# Substitutions in a minibinder against heat shock protein 15

The target was heat shock protein 15: MSSNTATVRLDKWLWAARFYKTRSIARNMVDGGKVHYNGQRSKPSKIVELGATIVLRQGHEEKTVVIEKISDQRRGAPEAQTLYRETEESILKREENTQKRKLNALYSPSPERRPDKKQRRDIIKFKNQ

The starting binder was: SMREFMERVVEVAELMKNDEFDIDDALDEAQAYVLKELGIMGEDGSGVSQEEFLALWDRVQAFYYALKAAQ

Modelled complex:
Amino acid sequence: MSSNTATVRLDKWLWAARFYKTRSIARNMVDGGKVHYNGQRSKPSKIVELGATIVLRQGHEEKTVVIEKISDQRRGAPEAQTLYRETEESILKREENTQKRKLNALYSPSPERRPDKKQRRDIIKFKNQ
Amino acid sequence: SMREFMERVVEVAELMKNDEFDIDDALDEAQAYVLKELGIMGEDGSGVSQEEFLALWDRVQAFYYALKAAQ
Repeated sequence: MSSNTATVRLDKWLWAARFYKTRSIARNMVDGGKVHYNGQRSKPSKIVELGATIVLRQGHEEKTVVIEKISDQRRGAPEAQTLYRETEESILKREENTQKRKLNALYSPSPERRPDKKQRRDIIKFKNQ
Repeated sequence: SMREFMERVVEVAELMKNDEFDIDDALDEAQAYVLKELGIMGEDGSGVSQEEFLALWDRVQAFYYALKAAQ
């Protein structure tokens, strides 16, 4: 019998919810203060609880989510999305920031993208077999 | 090829897993290792977005369990 799933670490839960690429990245984000648990910084080893509020960063975006299920399993994206609910305030703030970035991008000249990447990226872009 | 990539990732993941690093933990670390080995991803993770990484991992994980179900 494994440890019961009620004892899932914050870093593992964030990983299971598909917020970060690897378990190590999730741990580093928590240690680096990029993740707050119920309004406070926490350790990666914090045991998560149903209904807790997590504020986290993904790239330039910040999200506020509420834990709805506890799991240490990273499954597909639809299943991972059932682990949490993003708050309405968080969704609205992200939409507002997206509009600001679009307006700034239209005004600011940006460098042309570099030429196509080398063949090294073909594996990643190879979506079907 | 994609199959050769996935076979390499599984091979590395099997060497990485242990009591603290289950196979799913090992698969994502092994994928990162192989992408860096191939020069596709930088040591800092540059060159591969999170969306791309996770989509690829989903395929790798499915491949792994399909192999195990066949054995």

All structures and binding changes described here came from a computational model, and none was observed in an experiment.

## Candidate 1: V48E and E52L

The V48E/E52L variant's predicted grip on the target was far looser than that of the starting design, which served as the reference. The binder's Val48, in a loop, had made a backbone hydrogen bond to target Lys21, and its Glu52, in helix 3, had rested against target Ile124. The variant could not be placed reliably, and neither substitution could be blamed separately.

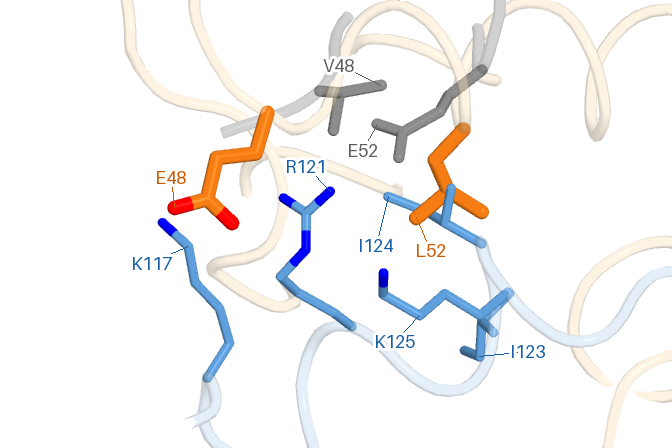
V48E and E52L overlaid on the earlier pose near target Arg121, Ile123 and Ile124, with old side chains in gray, new ones in orange and target residues in blue. The close-ups each come from a single predicted structure, whose polar contacts are dashed; the text follows the consensus of the predictions, so the two can differ.

## Candidate 2: G47W and Q50M

Honestly, the G47W/Q50M mutant looked like a big step backward in the predictions. Binder Gly47, in the loop, had no steady partner, but Gln50 in helix 3 had hydrogen-bonded to the backbone of target Phe19 and lain against Tyr20 and Lys21. Methionine lacks glutamine's hydrogen-bonding amide, and tryptophan restricts a loop more than glycine does. Either could explain why no convincing complex emerged.

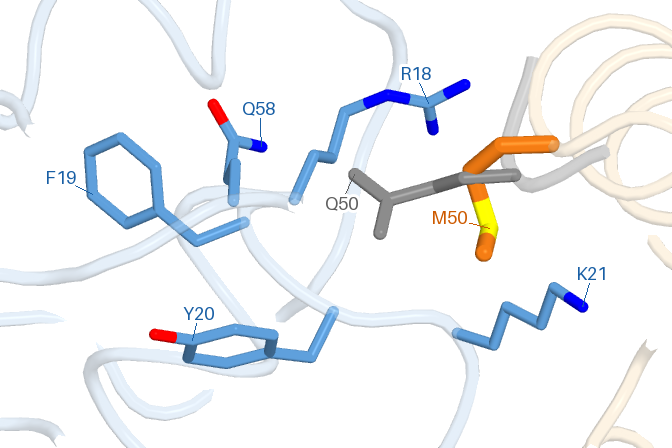
Q50M superimposed on the earlier pose, beside target Arg18, Phe19, Tyr20 and Lys21.

## Candidate 3: W57Y

For W57Y, the computed effect was strongly unfavorable for binding. Trp57, on the binder's helix 3, had packed against target Arg74, and with tyrosine the binding mode became uncertain. A broad indole ring makes a good surface for arginine, so the smaller ring may have been an inadequate replacement.

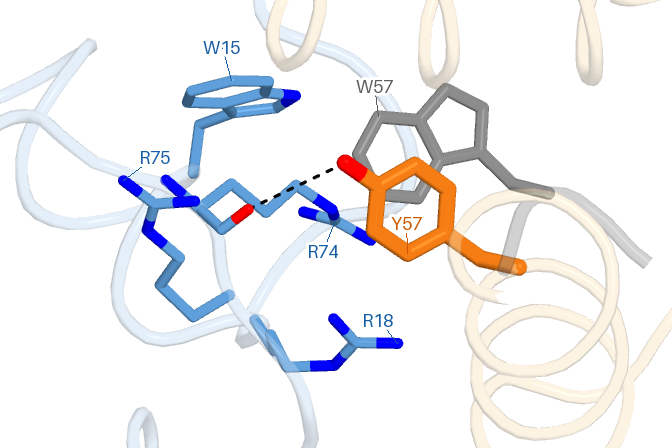
W57Y with target Trp15, Arg18, Arg74 and Arg75.

## Candidate 4: G47I

With G47I in place, binding was expected to fall sharply relative to the reference. Binder Gly47 had made no lasting contact and the variant had no dependable placement, so contacts did not explain the loss. Possibly the loop needed a backbone shape that a branched residue adopts poorly.

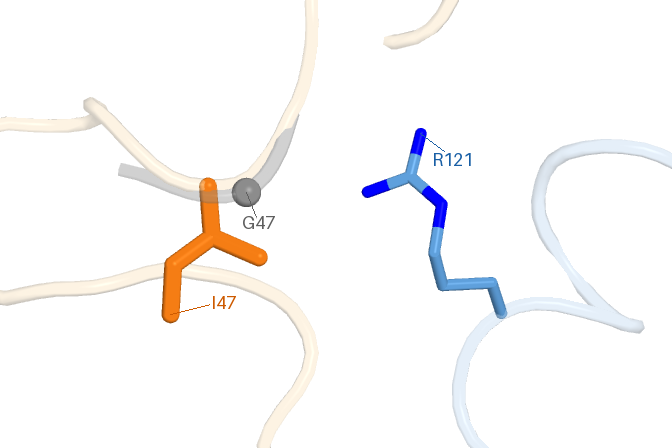
G47I laid onto the earlier pose, near target Arg121.

## Candidate 5: S1G

Against the reference, S1G was predicted to leave a much poorer binder. Ser1, at the binder's N terminus, had no regular contact with the target, yet the model could not settle on a complex for the variant. The contacts offered no explanation.

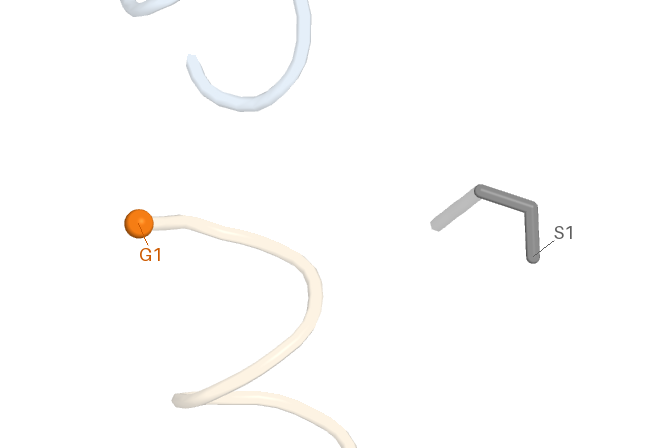
S1G overlaid on the earlier pose, with no target residue near enough to draw.

## Candidate 6: L54E

The L54E variant's modelled grip was much looser than before. Leu54, in the binder's helix 3, had leaned on target Arg18. Glutamate might seem a natural partner for arginine, but no trustworthy arrangement emerged to support a salt bridge. Leucine's nonpolar surface may have mattered more, especially as binder Asp58 already paired with that arginine.

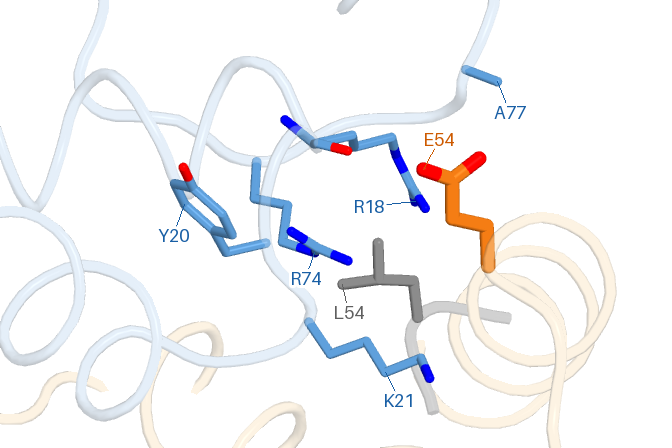
L54E among target Arg18, Tyr20, Lys21 and Arg74.

## Candidate 7: F53S

Frankly, the F53S mutant looked like a major setback in the model. Phe53, on the binder's helix 3, had covered target Lys21 and Thr22. Both are polar residues with carbon surfaces that a ring can rest on, and serine was probably too small to fill the same space. Its own contacts could not be assigned.

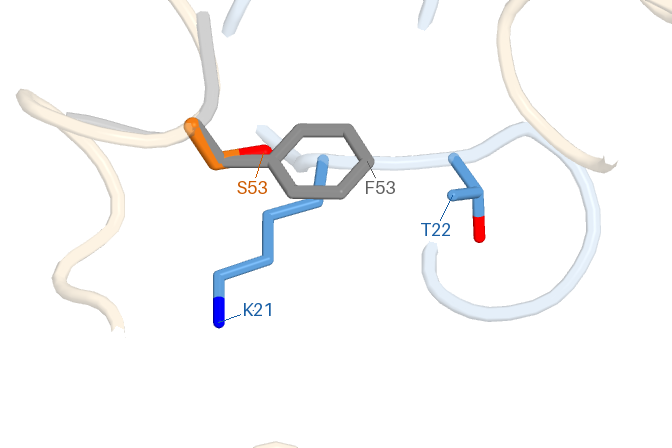
F53S superimposed on the earlier pose, next to target Lys21 and Thr22.

## Candidate 8: E29R and D58E

The predicted effect of E29R with D58E was highly unfavorable. In the binder, Glu29 of helix 2 had touched target Thr22 and hydrogen-bonded to Ser24, while Asp58 of helix 3 had formed a salt bridge with target Arg18. The variant's position was unresolved. A positive charge near target Arg23 could have been repelled, or the longer acid could have fitted Arg18 badly, but the pair did not separate these possibilities.

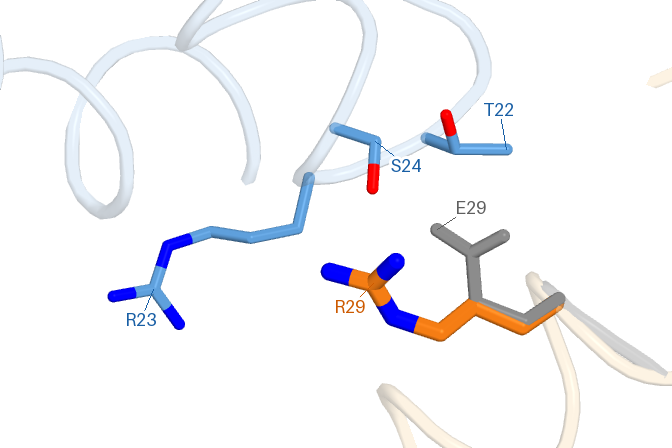
E29R laid onto the earlier pose, with target Thr22, Arg23 and Ser24.

## Candidate 9: I40M

Once I40M was introduced, binding was expected to drop far below that of the reference. The binder's loop residue Ile40 had sat against target Ile123, and the methionine variant found no clear seat. Both side chains are hydrophobic, which suggested that isoleucine's shape or rigidity also mattered.

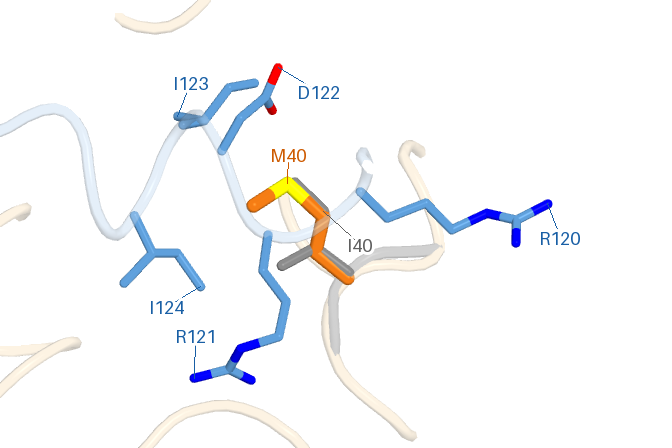
I40M overlaid on the earlier pose, alongside target Arg120 through Ile124.

## Candidate 10: Q61Y

Compared with the reference, Q61Y was predicted to give a far weaker binder. Gln61, in the binder's helix 3, had only grazed target Arg74. A tyrosine there might have crowded the packing between that arginine and binder Trp57, though without a reliable complex this remained a guess.

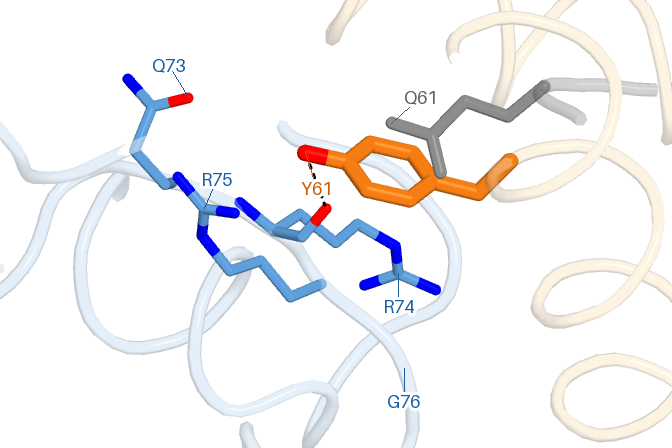
Q61Y beside target Gln73, Arg74, Arg75 and Gly76.

## Candidate 11: F53E

The F53E variant's computed hold on the target was far looser than before. It removed the binder's ring from target Lys21 and Thr22, and no credible placement showed the new acid pairing with the lysine. Together with F53S, this suggested that the position needed a large nonpolar surface, which a complementary charge could not replace.

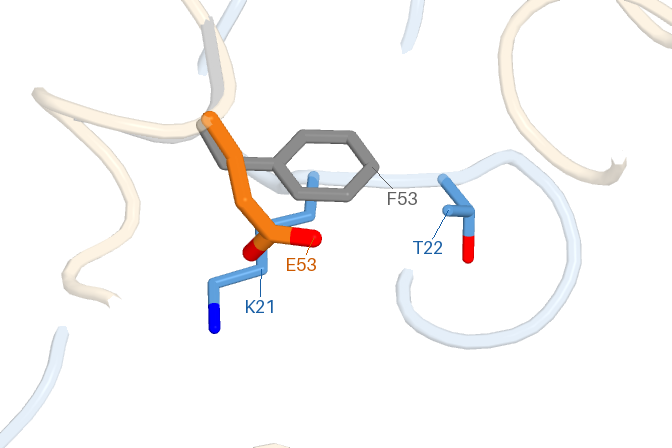
F53E superimposed on the earlier pose, by target Lys21 and Thr22.

## Candidate 12: V48W

Honestly, the V48W mutant looked like a large improvement in predicted binding, and it became the reference. Where the binder's Val48 had offered a backbone hydrogen bond to target Lys21, Trp48 packed against target Ile123, Phe126 and Lys127.

Other binder residues joined in. Leu35 met target Phe126, and target Lys127 gained a hydrogen bond with the binder's Gly47 backbone and a salt bridge with its Glu52. The large indole plausibly gave the target's C-terminal helix a hydrophobic surface to settle against, which the glutamate in candidate 1 could not have supplied.

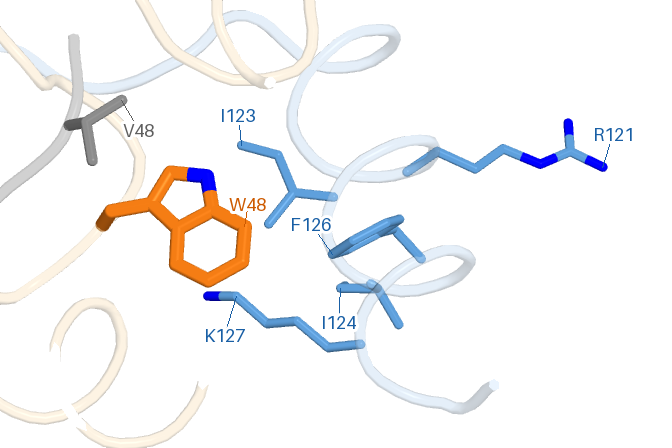
V48W with target Ile123, Ile124, Phe126 and Lys127.

## Candidate 13: Q50N

Added on top of V48W, Q50N had a strongly unfavorable computed effect on binding. Binder Gln50 had hydrogen-bonded to the backbone of target Arg18 and Phe19 and packed against Tyr20 and Lys21. The shorter Asn50 bonded to the backbone of Arg18 and Lys21 and gave up that packing.

Target Ile123 also lost its contact with binder Trp48 and met binder Ile40 instead. In this background, the shorter amide may have shifted the binder enough to disturb the tryptophan's fit.

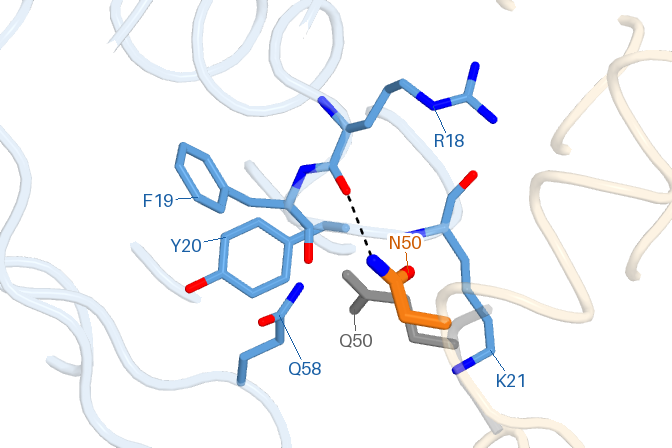
Q50N near target Arg18, Phe19, Tyr20 and Lys21.

## Candidate 14: D25V and D28S

With D25V and D28S together, binding was expected to decrease steeply relative to the reference. On the binder's helix 2, Asp25 had formed salt bridges with target Lys12 and Arg23. Binder Asp28 had hydrogen-bonded to target Trp15, touched Thr22 and paired with Arg74. The variant had no well-defined binding mode. Removing acids from such a basic surface was a plausible cause, though this candidate could not show which substitution mattered.

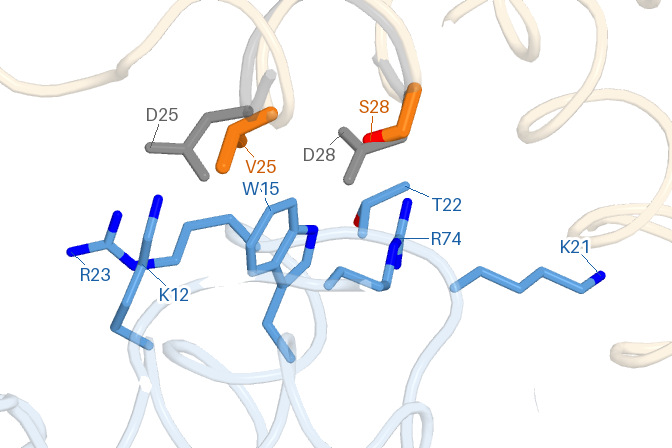
D25V and D28S laid onto the earlier pose, with target Lys12, Trp15, Thr22, Arg23 and Arg74.

## Candidate 15: D25V

Against the reference, D25V alone was predicted to make a much poorer binder. Valine could not reproduce the salt bridges from binder Asp25 to target Lys12 and Arg23, and the complex was again uncertain. This substitution was therefore sufficient for a large loss, probably because it left those positive charges without a shared partner.

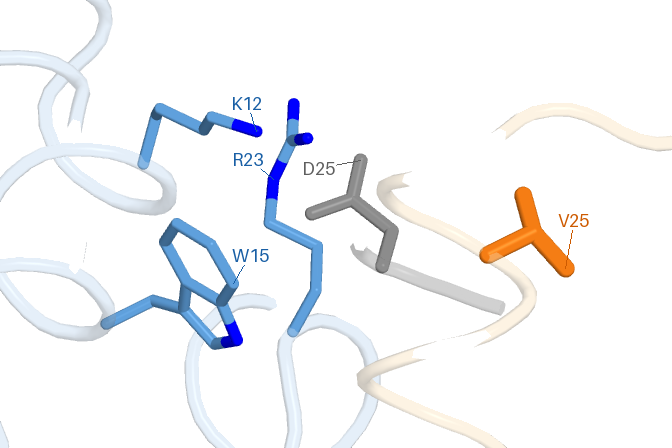
D25V overlaid on the earlier pose, by target Lys12, Trp15 and Arg23.

## Candidate 16: I40V

The I40V variant's predicted grip was far looser than the reference's. Binder Ile40 had by now been resting on target Asp122 and Phe126, whereas Val40 lay against Arg120. The binder's Phe5, Leu35 and Trp48 all lost contact with target Phe126 as well.

Trimming a single carbon thus appeared to undo a hydrophobic cluster. Since methionine had also fared badly in the starting design, the position seemed to favor isoleucine's particular shape.

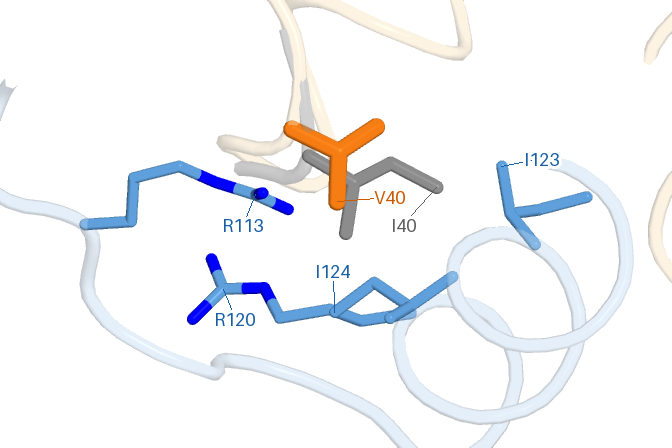
I40V with the old binder laid onto the new pose, near target Arg113, Arg120, Ile123 and Ile124.

## Candidate 17: S1G and D25V

In the model, the S1G/D25V mutant looked like a long step backward. Binder Ser1 had only brushed target Gln129, while binder Asp25 had held the salt bridges to target Lys12 and Arg23. No reliable complex was obtained. D25V had already caused a large loss alone, and S1G did not rescue it.

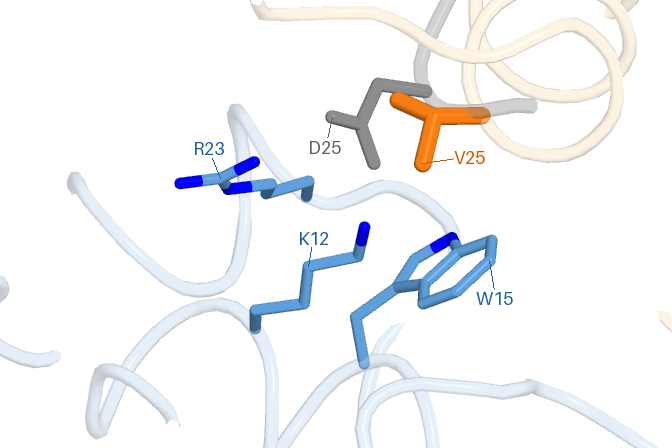
D25V with target Lys12, Trp15 and Arg23.

## Candidate 18: D28S and Q50N

For D28S with Q50N, the predicted effect was strongly favorable for binding, and both were carried into the reference. Binder Ser28 kept the hydrogen bond to target Trp15 and the contact with Thr22, but gave up the salt bridge to Arg74. Binder Asn50 again bonded to the backbone of target Arg18 and Lys21, without glutamine's packing.

Nearby, binder Asp25 gained packing against target Lys12. Binder Glu29 traded its hydrogen bond to target Thr22 for one to the Arg23 backbone and settled against Ser24, while binder Phe53 lost touch with target Thr22.

This candidate differed from candidate 13 only by D28S, so serine helped when Asn50 was present. It was never tried alone, however, and it had not rescued D25V. Perhaps the two shorter side chains together let helices 2 and 3 seat differently against the target.

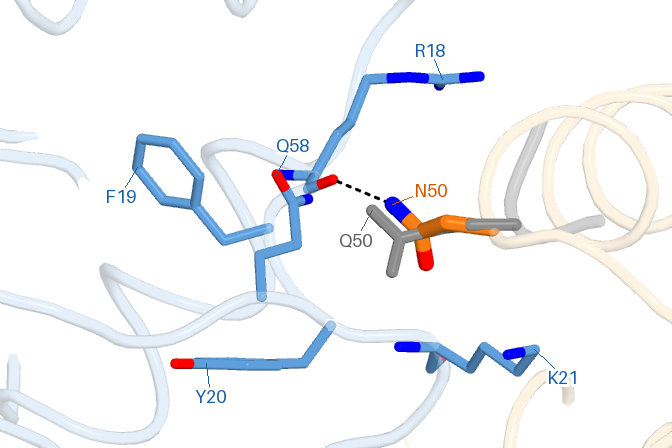
Q50N alongside target Arg18, Phe19, Tyr20, Lys21 and Gln58.

## The final design

The best design overall was candidate 18, which carried D28S, V48W and Q50N. It was predicted to bind far better than the starting design, and its interface was modelled with confidence.

Its sequence was: SMREFMERVVEVAELMKNDEFDIDDALSEAQAYVLKELGIMGEDGSGWSNEEFLALWDRVQAFYYALKAAQ

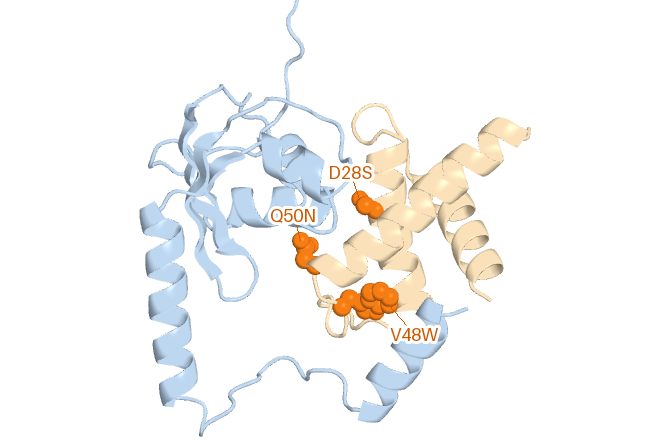
The whole final complex, with the target in pale blue, the binder in pale orange and the side chains changed by D28S, V48W and Q50N as orange spheres.

## What this target wanted from a binder

The predictions favored a hydrophobic cradle for the target's C-terminal helix. A large aromatic residue at binder position 48 reached target Ile123 and Phe126, and the binder's Met2, Phe5, Leu35, Ile40 and Leu56 also gathered around that phenylalanine.

They also favored well-placed acids against the target's basic face. The clearest case was binder Asp25, paired with target Lys12 and Arg23. The binder's Glu20, Asp22 and Asp58 met target Arg27, Lys12 and Arg18, respectively. Not every salt bridge was needed: a small hydroxyl side chain at binder position 28, bonded to target Trp15, was favored in combination with a short amide at position 50, bonded to the target backbone.

Along helix 3, the model preferred bulky nonpolar side chains even opposite charged residues. Binder Phe53 lay on target Lys21, Leu54 on target Arg18 and Arg74, and Trp57 on target Trp15 and Arg74.

The binder changes to avoid, according to the predictions, were acids at 53 or 54, smaller side chains at 53 or 57, valine at 25, methionine or valine at 40, and Asn50 while Asp28 remained. G47I, S1G and Q61Y also fared badly, so having little or no target contact did not make a position safe to change.